Student: Which surface of the target does this nanobody cover? The target is a probable GTP-binding protein, EngB, from unclassified Deltaproteobacteria.

Target sequence: MKITSAEFITSVYPQGKYPAGNYPEVAFAGRSNVGKSSLINTLVNRKGLAKTSASPGKTQSINFYLINQVVYFVDLPGYGYAKVPHQVQRQWSPLIEEYCRTRKKLCGVIVILDARIPPTPLDRALIQWLADLSLPTFIVMTKVDKISKNKSAQARRRIAEALAISPEEICPFSAHTGAGKKELWQKIMHLPGVSHNSKRAEPH

Starting nanobody: QVQLVESGGGLVQAGGSLRLSCAASGFTYGRYRAYWYRQAPGKEREWVAAINYDSDYIEYADSVKGRFTISRDNAKNTVYLQMNSLKPEDTAVYYCYVYTIGEYWGQGTQVTVSA

Modelled complex:
């Protein structure tokens, strides 16, 4: 995919207004520190456009980026903070729930997992919840450059088994090497609603 | 493992009707969205219709609006495309496509509309 532009549009806080642009939206979800910002930056050939989530306890936001003036990349708040006290623990931000339930322009969600560990209970709960909403969901396993090709294939099968999906439905990715970038762009552009044809012809 | 099997294609005269079916099985995440696509010879695959799981959101491509009706029977795990007032331009391979956790394509069924 040739990137002609990639720009930050806005951050949306609780009770905030989503951007008015009539673009399809693809959201990115994952545990804090899974490498979501690095993945987004790699996809759009930018350094530092998407920022790592703030420290635990800070007000969270949803960040919108307009890519090639045709699609919003929507960076959702990370979940599963290791340093959050148990009494304030949440499954994930209420911002994620409100966005995913109400945003009609949302075409799909990219869920990012670390190839080096099994999906956590929070990862599985989020994936099940997205499925209950009937949201198209694509699984990426990142940091595959940190393990051998054999271990990467084993991780792909392990994650697929844990999620009860086919290994072919998991995209291996590395922000460091760019592995998986072409394949992930193909999946994004083929998502119903993101297609190059007519926006009126695409599902909402 | 997920399987999508289309049926109901065939040869029909212009102005006629066909009903396509897509029998789906093997889902772990069974609240899938479903779509029909078609591909005419020498052309790119194009979207035709979409339906969500609860059938409360349905949309059509402009070229088929008013002639085609998408529906589903969740008890039978089957998605349908009722095609009325068929035109030679509707000649294509019709594909069932499902998105849930992952995406799945059927093998396609041929629809041929003669003048």
């Amino acid at each position: 995919m040739k990137i002609t532009s990639a720009e930050f549009i806005t951050s949306v806080y609780p009770q905030g207004k989503y951007p008015a642009g009539n673009y399809p939206e693809v959201a990115f979800a994952g545990r804090s520190n899974v490498g979501k910002s690095s993945l987004i930056n790699t996809l759009v050939n930018r350094k530092g456009l998407a920022k790592t989530s703030a420290s635990p306890g800070k007000t969270q936001s949803i960040n919108f980026y307009l890519i090639n003036q045709v699609v919003y990349f929507v960076d959702l708040p990370g979940y599963g903070y290791a340093k959050v006290p148990h009494q304030v623990q949440r499954q994930w931000s209420p911002l994620i729930e409100e966005y995913c339930r109400t945003r009609k322009k949302l075409c799909g969600v990219i869920v990012i997992l670390d190839a080096r560990i099994p999906p956590t209970p929070l990862d599985r709960a989020l994936i099940q919840w997205l499925a209950d909403l009937s949201l198209p969901t694509f699984i990426v396993m990142t940091k595959v450059d940190k393990i051998s090709k054999n271990k990467s294939a084993q991780a792909r099968r392990r994650i697929a088994e844990a999620l009860a999906i086919s290994p072919e439905e998991i995209c291996p990715f590395s922000a460091h090497t760019g592995a998986g970038k072409k394949e992930l762009w193909q999946k994004i552009m083929h998502l119903p609603g993101v297609s190059h044809n007519s926006k009126r012809a695409e599902p909402h | 493992q997920v399987q999508l099997v289309e049926s109901g294609g065939g040869l029909v005269q212009a102005g006629g009707s066909l009903r396509l079916s897509c029998a789906a099985s093997g889902f772990t995440y069974g609240r899938y969205r479903a779509y029909w696509y078609r591909q005419a010879p020498g052309k790119e695959r194009e979207w035709v219709a979409a339906i969500n799981y609860d059938s409360d959101y349905i949309e059509y491509a402009d070229s088929v609006k008013g002639r085609f009706t998408i529906s589903r029977d969740n008890a039978k795990n089957t998605v349908y495309l009722q095609m009325n007032s068929l035109k030679p331009e509707d000649t294509a391979v019709y594909y069932c496509y499902v998105y849930t956790i992952g995406e799945y394509w059927g093998q396609g069924t041929q629809v041929t509309v003669s003048a």

Tutor: It covers the target's strand from Thr137 to Ile139, neighbouring helices, and loops carrying Pro136, Ile165 and Pro192, mainly using CDR1 and CDR3. Numbering is sequential along each chain. The structures are models, so every binding effect is computed rather than measured.

Student: True or false: with E103S, the nanobody is predicted to bind less well than the starting design.

Tutor: False; it is predicted to bind about as well. Glu103 in CDR3 forms a salt bridge with the target's Lys187. Serine loses that but keeps the backbone hydrogen bond to the target's Glu169, so the charge pair seems dispensable. The start remains our working design.

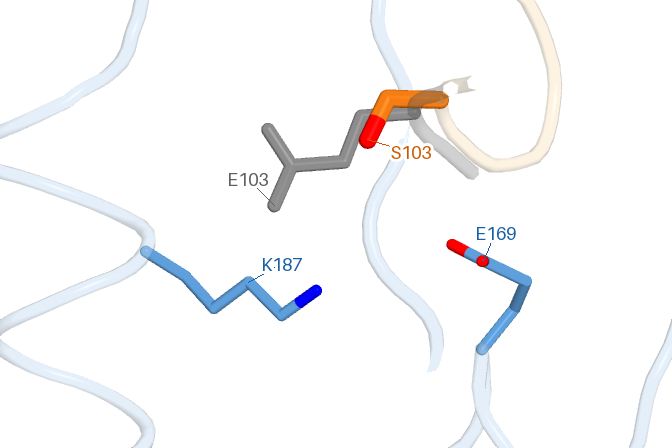
E103S beside the target's Glu169 and Lys187, with the old side chain gray, the new one orange and target residues blue. These views use one predicted model apiece and draw its polar contacts as dashes; the text counts only contacts that most of the models share.

Student: Does Y53R give the target a stronger predicted partner than the working design?

Tutor: No, a far weaker one, with no reliable placement on the target. Tyr53 in CDR2 only grazes the target's Ser134, so its contacts don't explain such a large loss. Tyrosine stays.

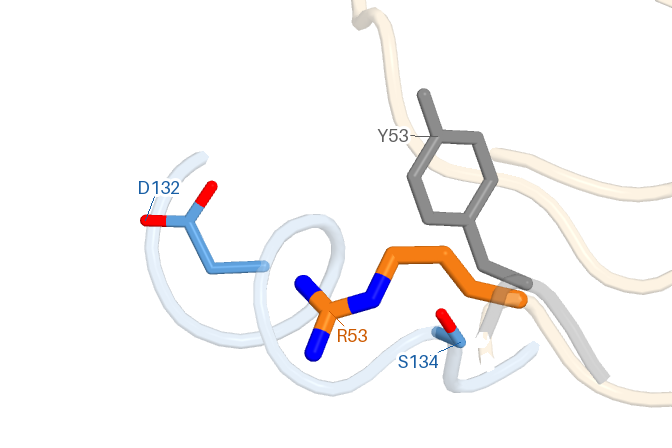
Y53R near the target's Asp132 and Ser134.

Student: Give me a call on Y35N: keep, cut or indifferent?

Tutor: Indifferent; predicted binding is flat. Tyr35 in CDR1 rests against the target's Pro192, which asparagine hardly reaches. Meanwhile, the binder's Tyr37 gains a hydrogen bond to the target's His190 backbone, and its Trp47 and Glu103 meet the target's Pro192 and Phe138, respectively. These may compensate, but the working design is unchanged.

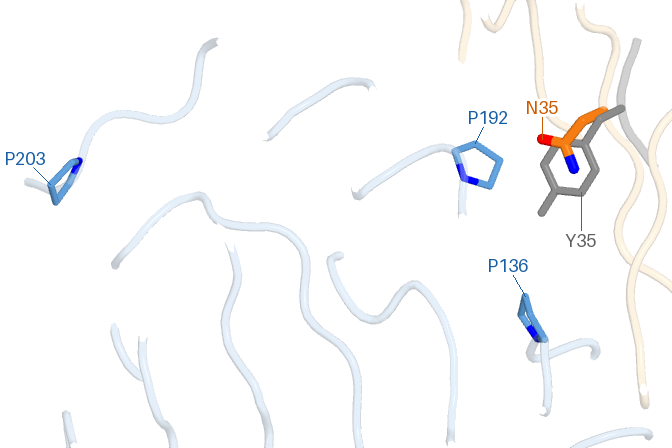
Y35N with the target's Pro136, Pro192 and Pro203.

Student: What does Y35L do to binding?

Tutor: It weakens predicted binding, so we drop it. Leucine still touches the target's Pro192, and the binder's Arg31 even gains a hydrogen bond to the target's Ser134. The contacts offer no clear reason for the decline.

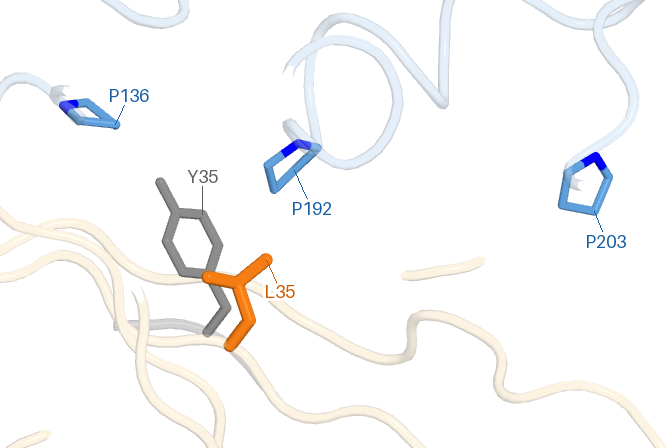
Y35L with the target's Pro136, Pro192 and Pro203.

Student: Does R33Y leave binding better or worse?

Tutor: Far worse in the prediction, which finds no dependable pose. Arg33 in CDR1 hydrogen-bonds to the backbone of the target's Ser134 and lies along Leu135 and Pro136. A rigid ring probably cannot reproduce that flexible reach to a backbone oxygen. Arginine stays.

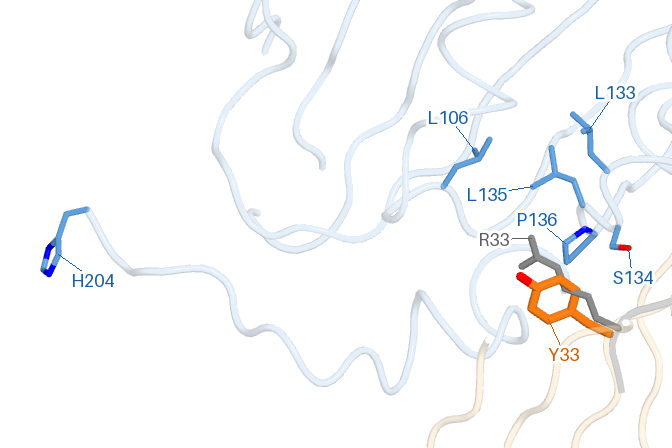
R33Y amid target residues including Ser134, Leu135 and Pro136.

Student: Is it correct that the G102L mutant outperforms the working design?

Tutor: Incorrect; it is predicted to underperform badly, and its position is uncertain. Gly102 in CDR3 bonds backbone to backbone with the target's Thr137. Such close pairing may leave little room for a side chain, or need a conformation that glycine adopts easily. We keep glycine.

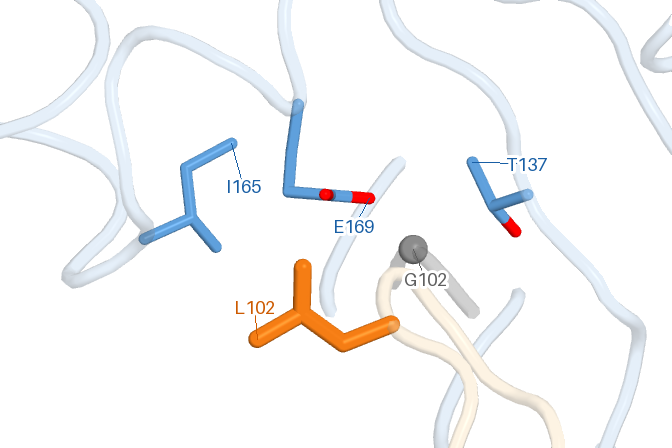
G102L near the target's Thr137, Ile165 and Glu169.

Student: True or false: R31W lowers predicted binding.

Tutor: True, and by a lot, with no trustworthy complex. Arg31 in CDR1 lies against the target's Asp132 and hydrogen-bonds to its backbone, while its own backbone bonds to the target's Ser134. Bulky, uncharged tryptophan probably suits this polar, acidic spot poorly, so arginine remains.

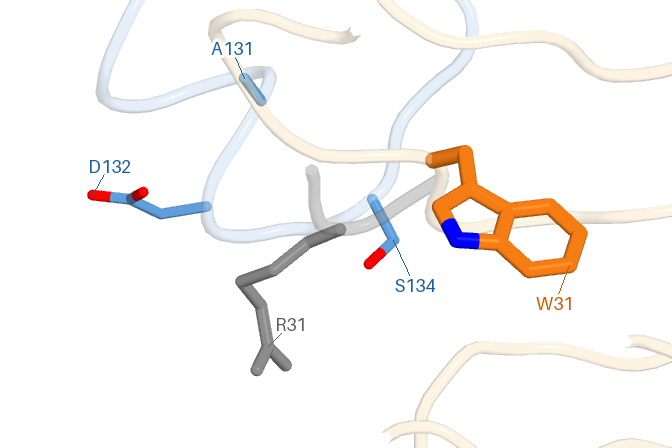
R31W laid onto the earlier design's pose, beside the target's Ala131, Asp132 and Ser134.

Student: Could you check whether Y35V makes a stronger partner?

Tutor: It makes an equivalent one in the models, so we don't adopt it. Valine keeps tyrosine's contact with the target's Pro192, and the binder's Tyr37 again bonds to the target's His190 backbone. Both tolerated replacements gain this bond while leucine doesn't, hinting that it offsets losing the ring.

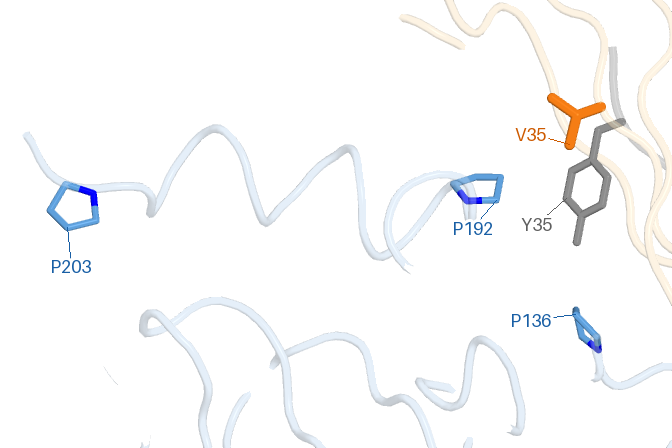
Y35V with the target's Pro136, Pro192 and Pro203.

Student: Keep, cut or indifferent on Y29T?

Tutor: Cut; predicted binding falls sharply, and no convincing pose emerges. Tyr29 in CDR1 nestles among the target's Gln128, Ala131, Leu163 and Ile165, hydrogen-bonding to the Leu163 backbone. Threonine has a hydroxyl too, but is probably too short to fill the space or make that bond.

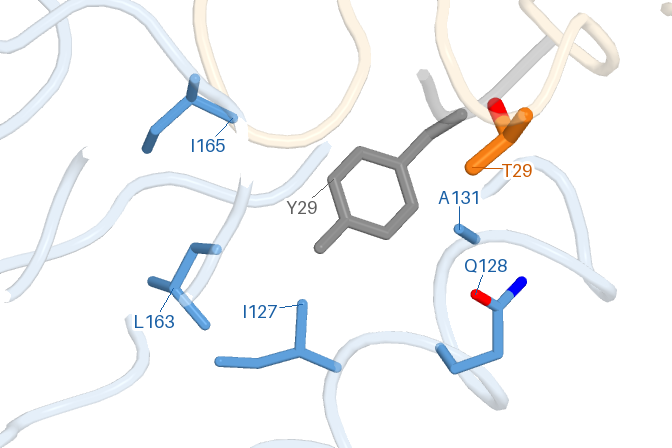
Y29T laid onto the earlier design's pose, among the target's Ile127, Gln128, Ala131, Leu163 and Ile165.

Student: What does Y29W do?

Tutor: It greatly weakens predicted binding, again leaving the placement unresolved. Tryptophan is aromatic, but broader and without tyrosine's hydroxyl for the target's Leu163 backbone. Together, these mutants suggest the site needs both tyrosine's shape and its polar tip, so it stays.

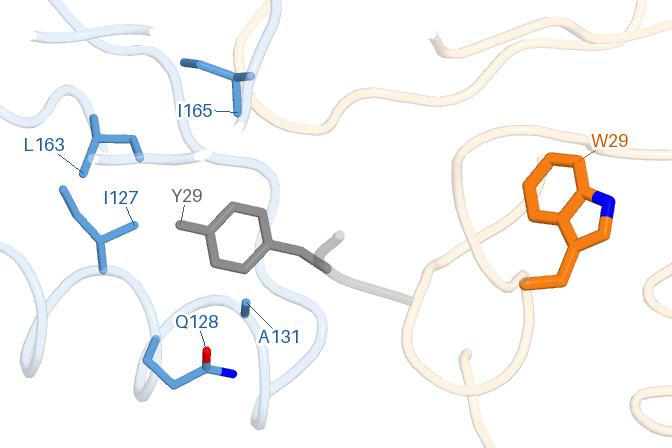
Y29W laid onto the earlier design's pose, among the target's Ile127, Gln128, Ala131, Leu163 and Ile165.

Student: Tell me whether I101V leaves binding better or worse.

Tutor: Better, as modelled, and this mutant becomes the working design. Ile101 in CDR3 touches the target's Ile127, Ala131, Thr137, Ile139 and Ile165. Valine, one carbon smaller, gives up Ala131 and Thr137 but keeps the isoleucines. It may fit this hydrophobic pocket with less crowding.

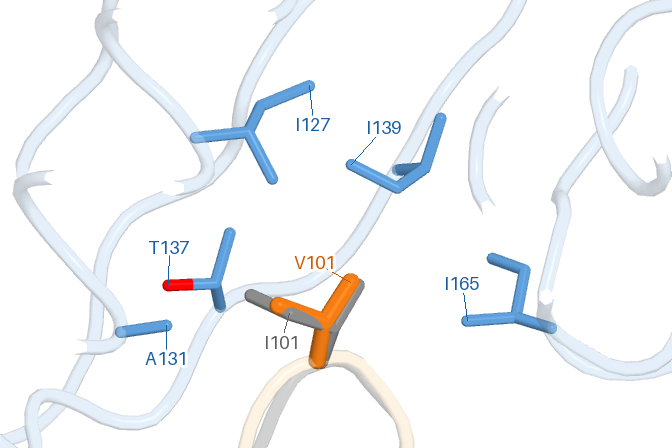
I101V among the target's Ile127, Ala131, Thr137, Ile139 and Ile165.

Student: Would it be correct to say V101P outperforms that design?

Tutor: Incorrect; predicted binding is much poorer. Proline retains the target's Ile127 and Ile165 but loses Ile139. Despite new contacts elsewhere, the binder's Thr28 loses its hydrogen bond to the target's Ala164, and Tyr29 no longer nestles against the target's Leu163 and Ile165. Proline's constrained backbone may shift how the nanobody sits. Valine stays.

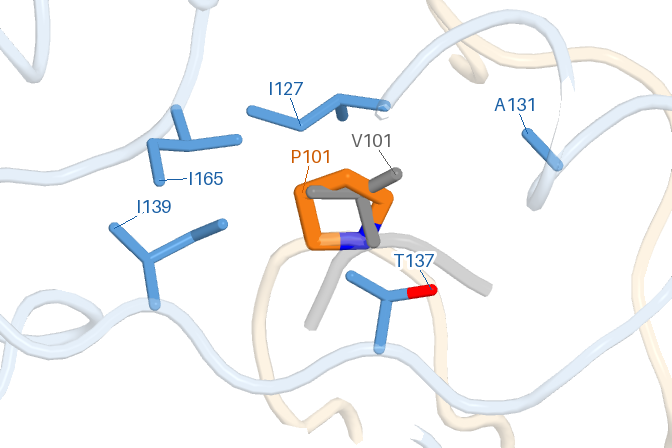
V101P among the target's Ile127, Ala131, Thr137, Ile139 and Ile165.

Student: True or false: with G102R, the nanobody no longer binds as well.

Tutor: True; it is predicted to bind far less well. Arginine reaches the target's Glu169, but glycine's backbone bond with the target's Thr137 disappears. The binder's Thr28 and Tyr29 also lose packing against the target's Leu163 to Ile165 stretch. As with leucine, a large side chain seems incompatible with the pairing, so glycine remains.

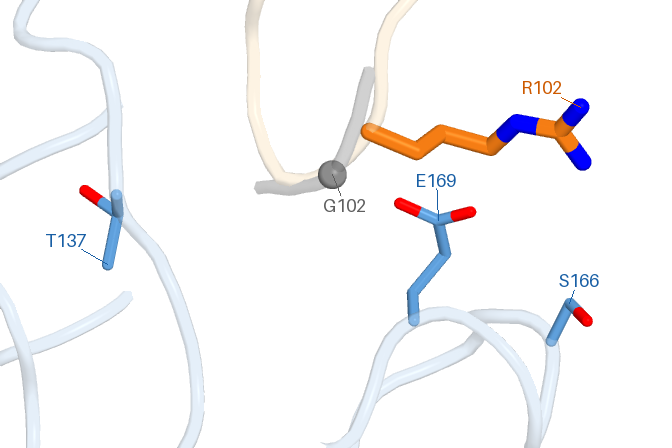
G102R near the target's Thr137, Ser166 and Glu169.

Student: Does T100S give the target a stronger partner?

Tutor: No, a weaker one by prediction. Serine preserves this CDR3 position's backbone bond with the target's Thr137. However, the binder's Tyr29 loses the target's Ile165, and Arg31 loses its backbone bond to the target's Ser134. Branched threonine favors extended backbones and may steady the loop, so we retain it.

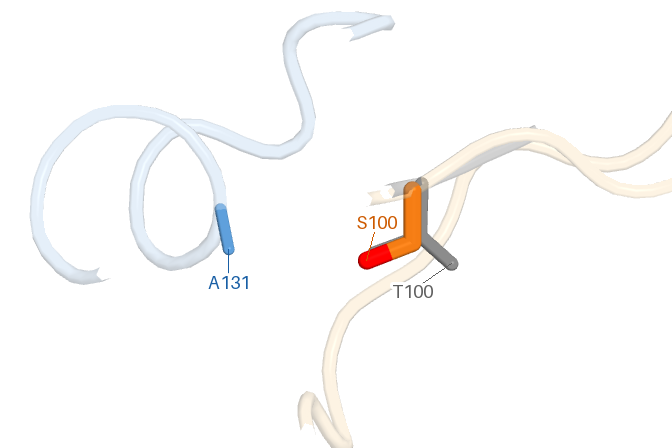
T100S near the target's Ala131.

Student: What is your call on Y99M?

Tutor: Keep; predicted binding improves greatly. Tyr99 in CDR3 touches the target's Pro136, Leu191 and Pro192. Methionine holds these and adds the target's Phe138, which the binder's Glu103 now meets too. A flexible, nonpolar chain probably follows this hydrophobic surface better than a rigid ring.

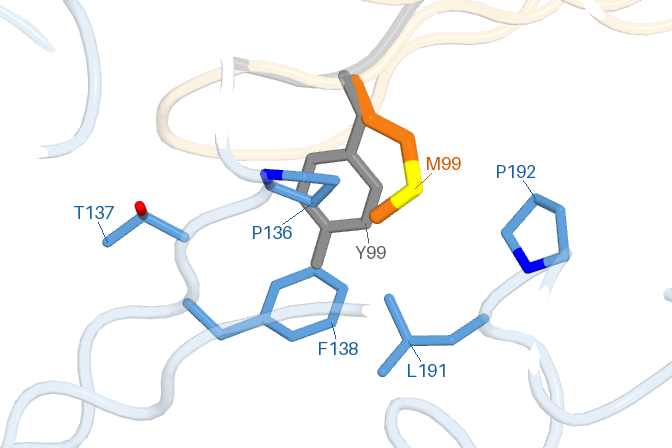
Y99M among the target's Pro136, Thr137, Phe138, Leu191 and Pro192.

Student: Which design comes out best overall?

Tutor: The I101V/Y99M mutant, with a confidently modelled interface and far better predicted binding than the start.

Final sequence: QVQLVESGGGLVQAGGSLRLSCAASGFTYGRYRAYWYRQAPGKEREWVAAINYDSDYIEYADSVKGRFTISRDNAKNTVYLQMNSLKPEDTAVYYCYVMTVGEYWGQGTQVTVSA

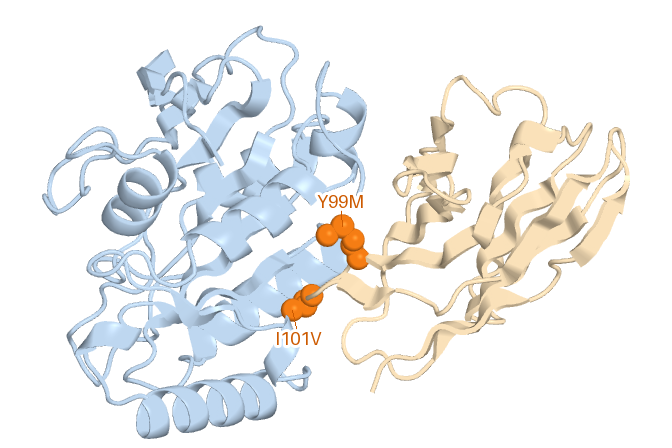
The final complex, with the target pale blue, the binder pale orange and the side chains that differ from the start as orange spheres.

Student: So what does this target want from a binder?

Tutor: The predictions favor a CDR3 whose Thr100 and Gly102 pair with the target's Thr137 backbone, with hydrophobic side chains alongside. Flexible Met99 suits the target's Pro136, Phe138, Leu191 and Pro192, while compact Val101 suits its Ile127, Ile139 and Ile165. In CDR1, they favor Tyr29 bonding to the target's Leu163, and Arg31 and Arg33 bonding to its Asp132 and Ser134 backbone.

The binder's Glu103 can give way to serine, and Tyr35 to asparagine or valine, though leucine there does worse. The models argue against replacing Tyr29, putting aromatics at 31 or 33, or using arginine at 53, serine at 100, proline at 101 or a large side chain at 102.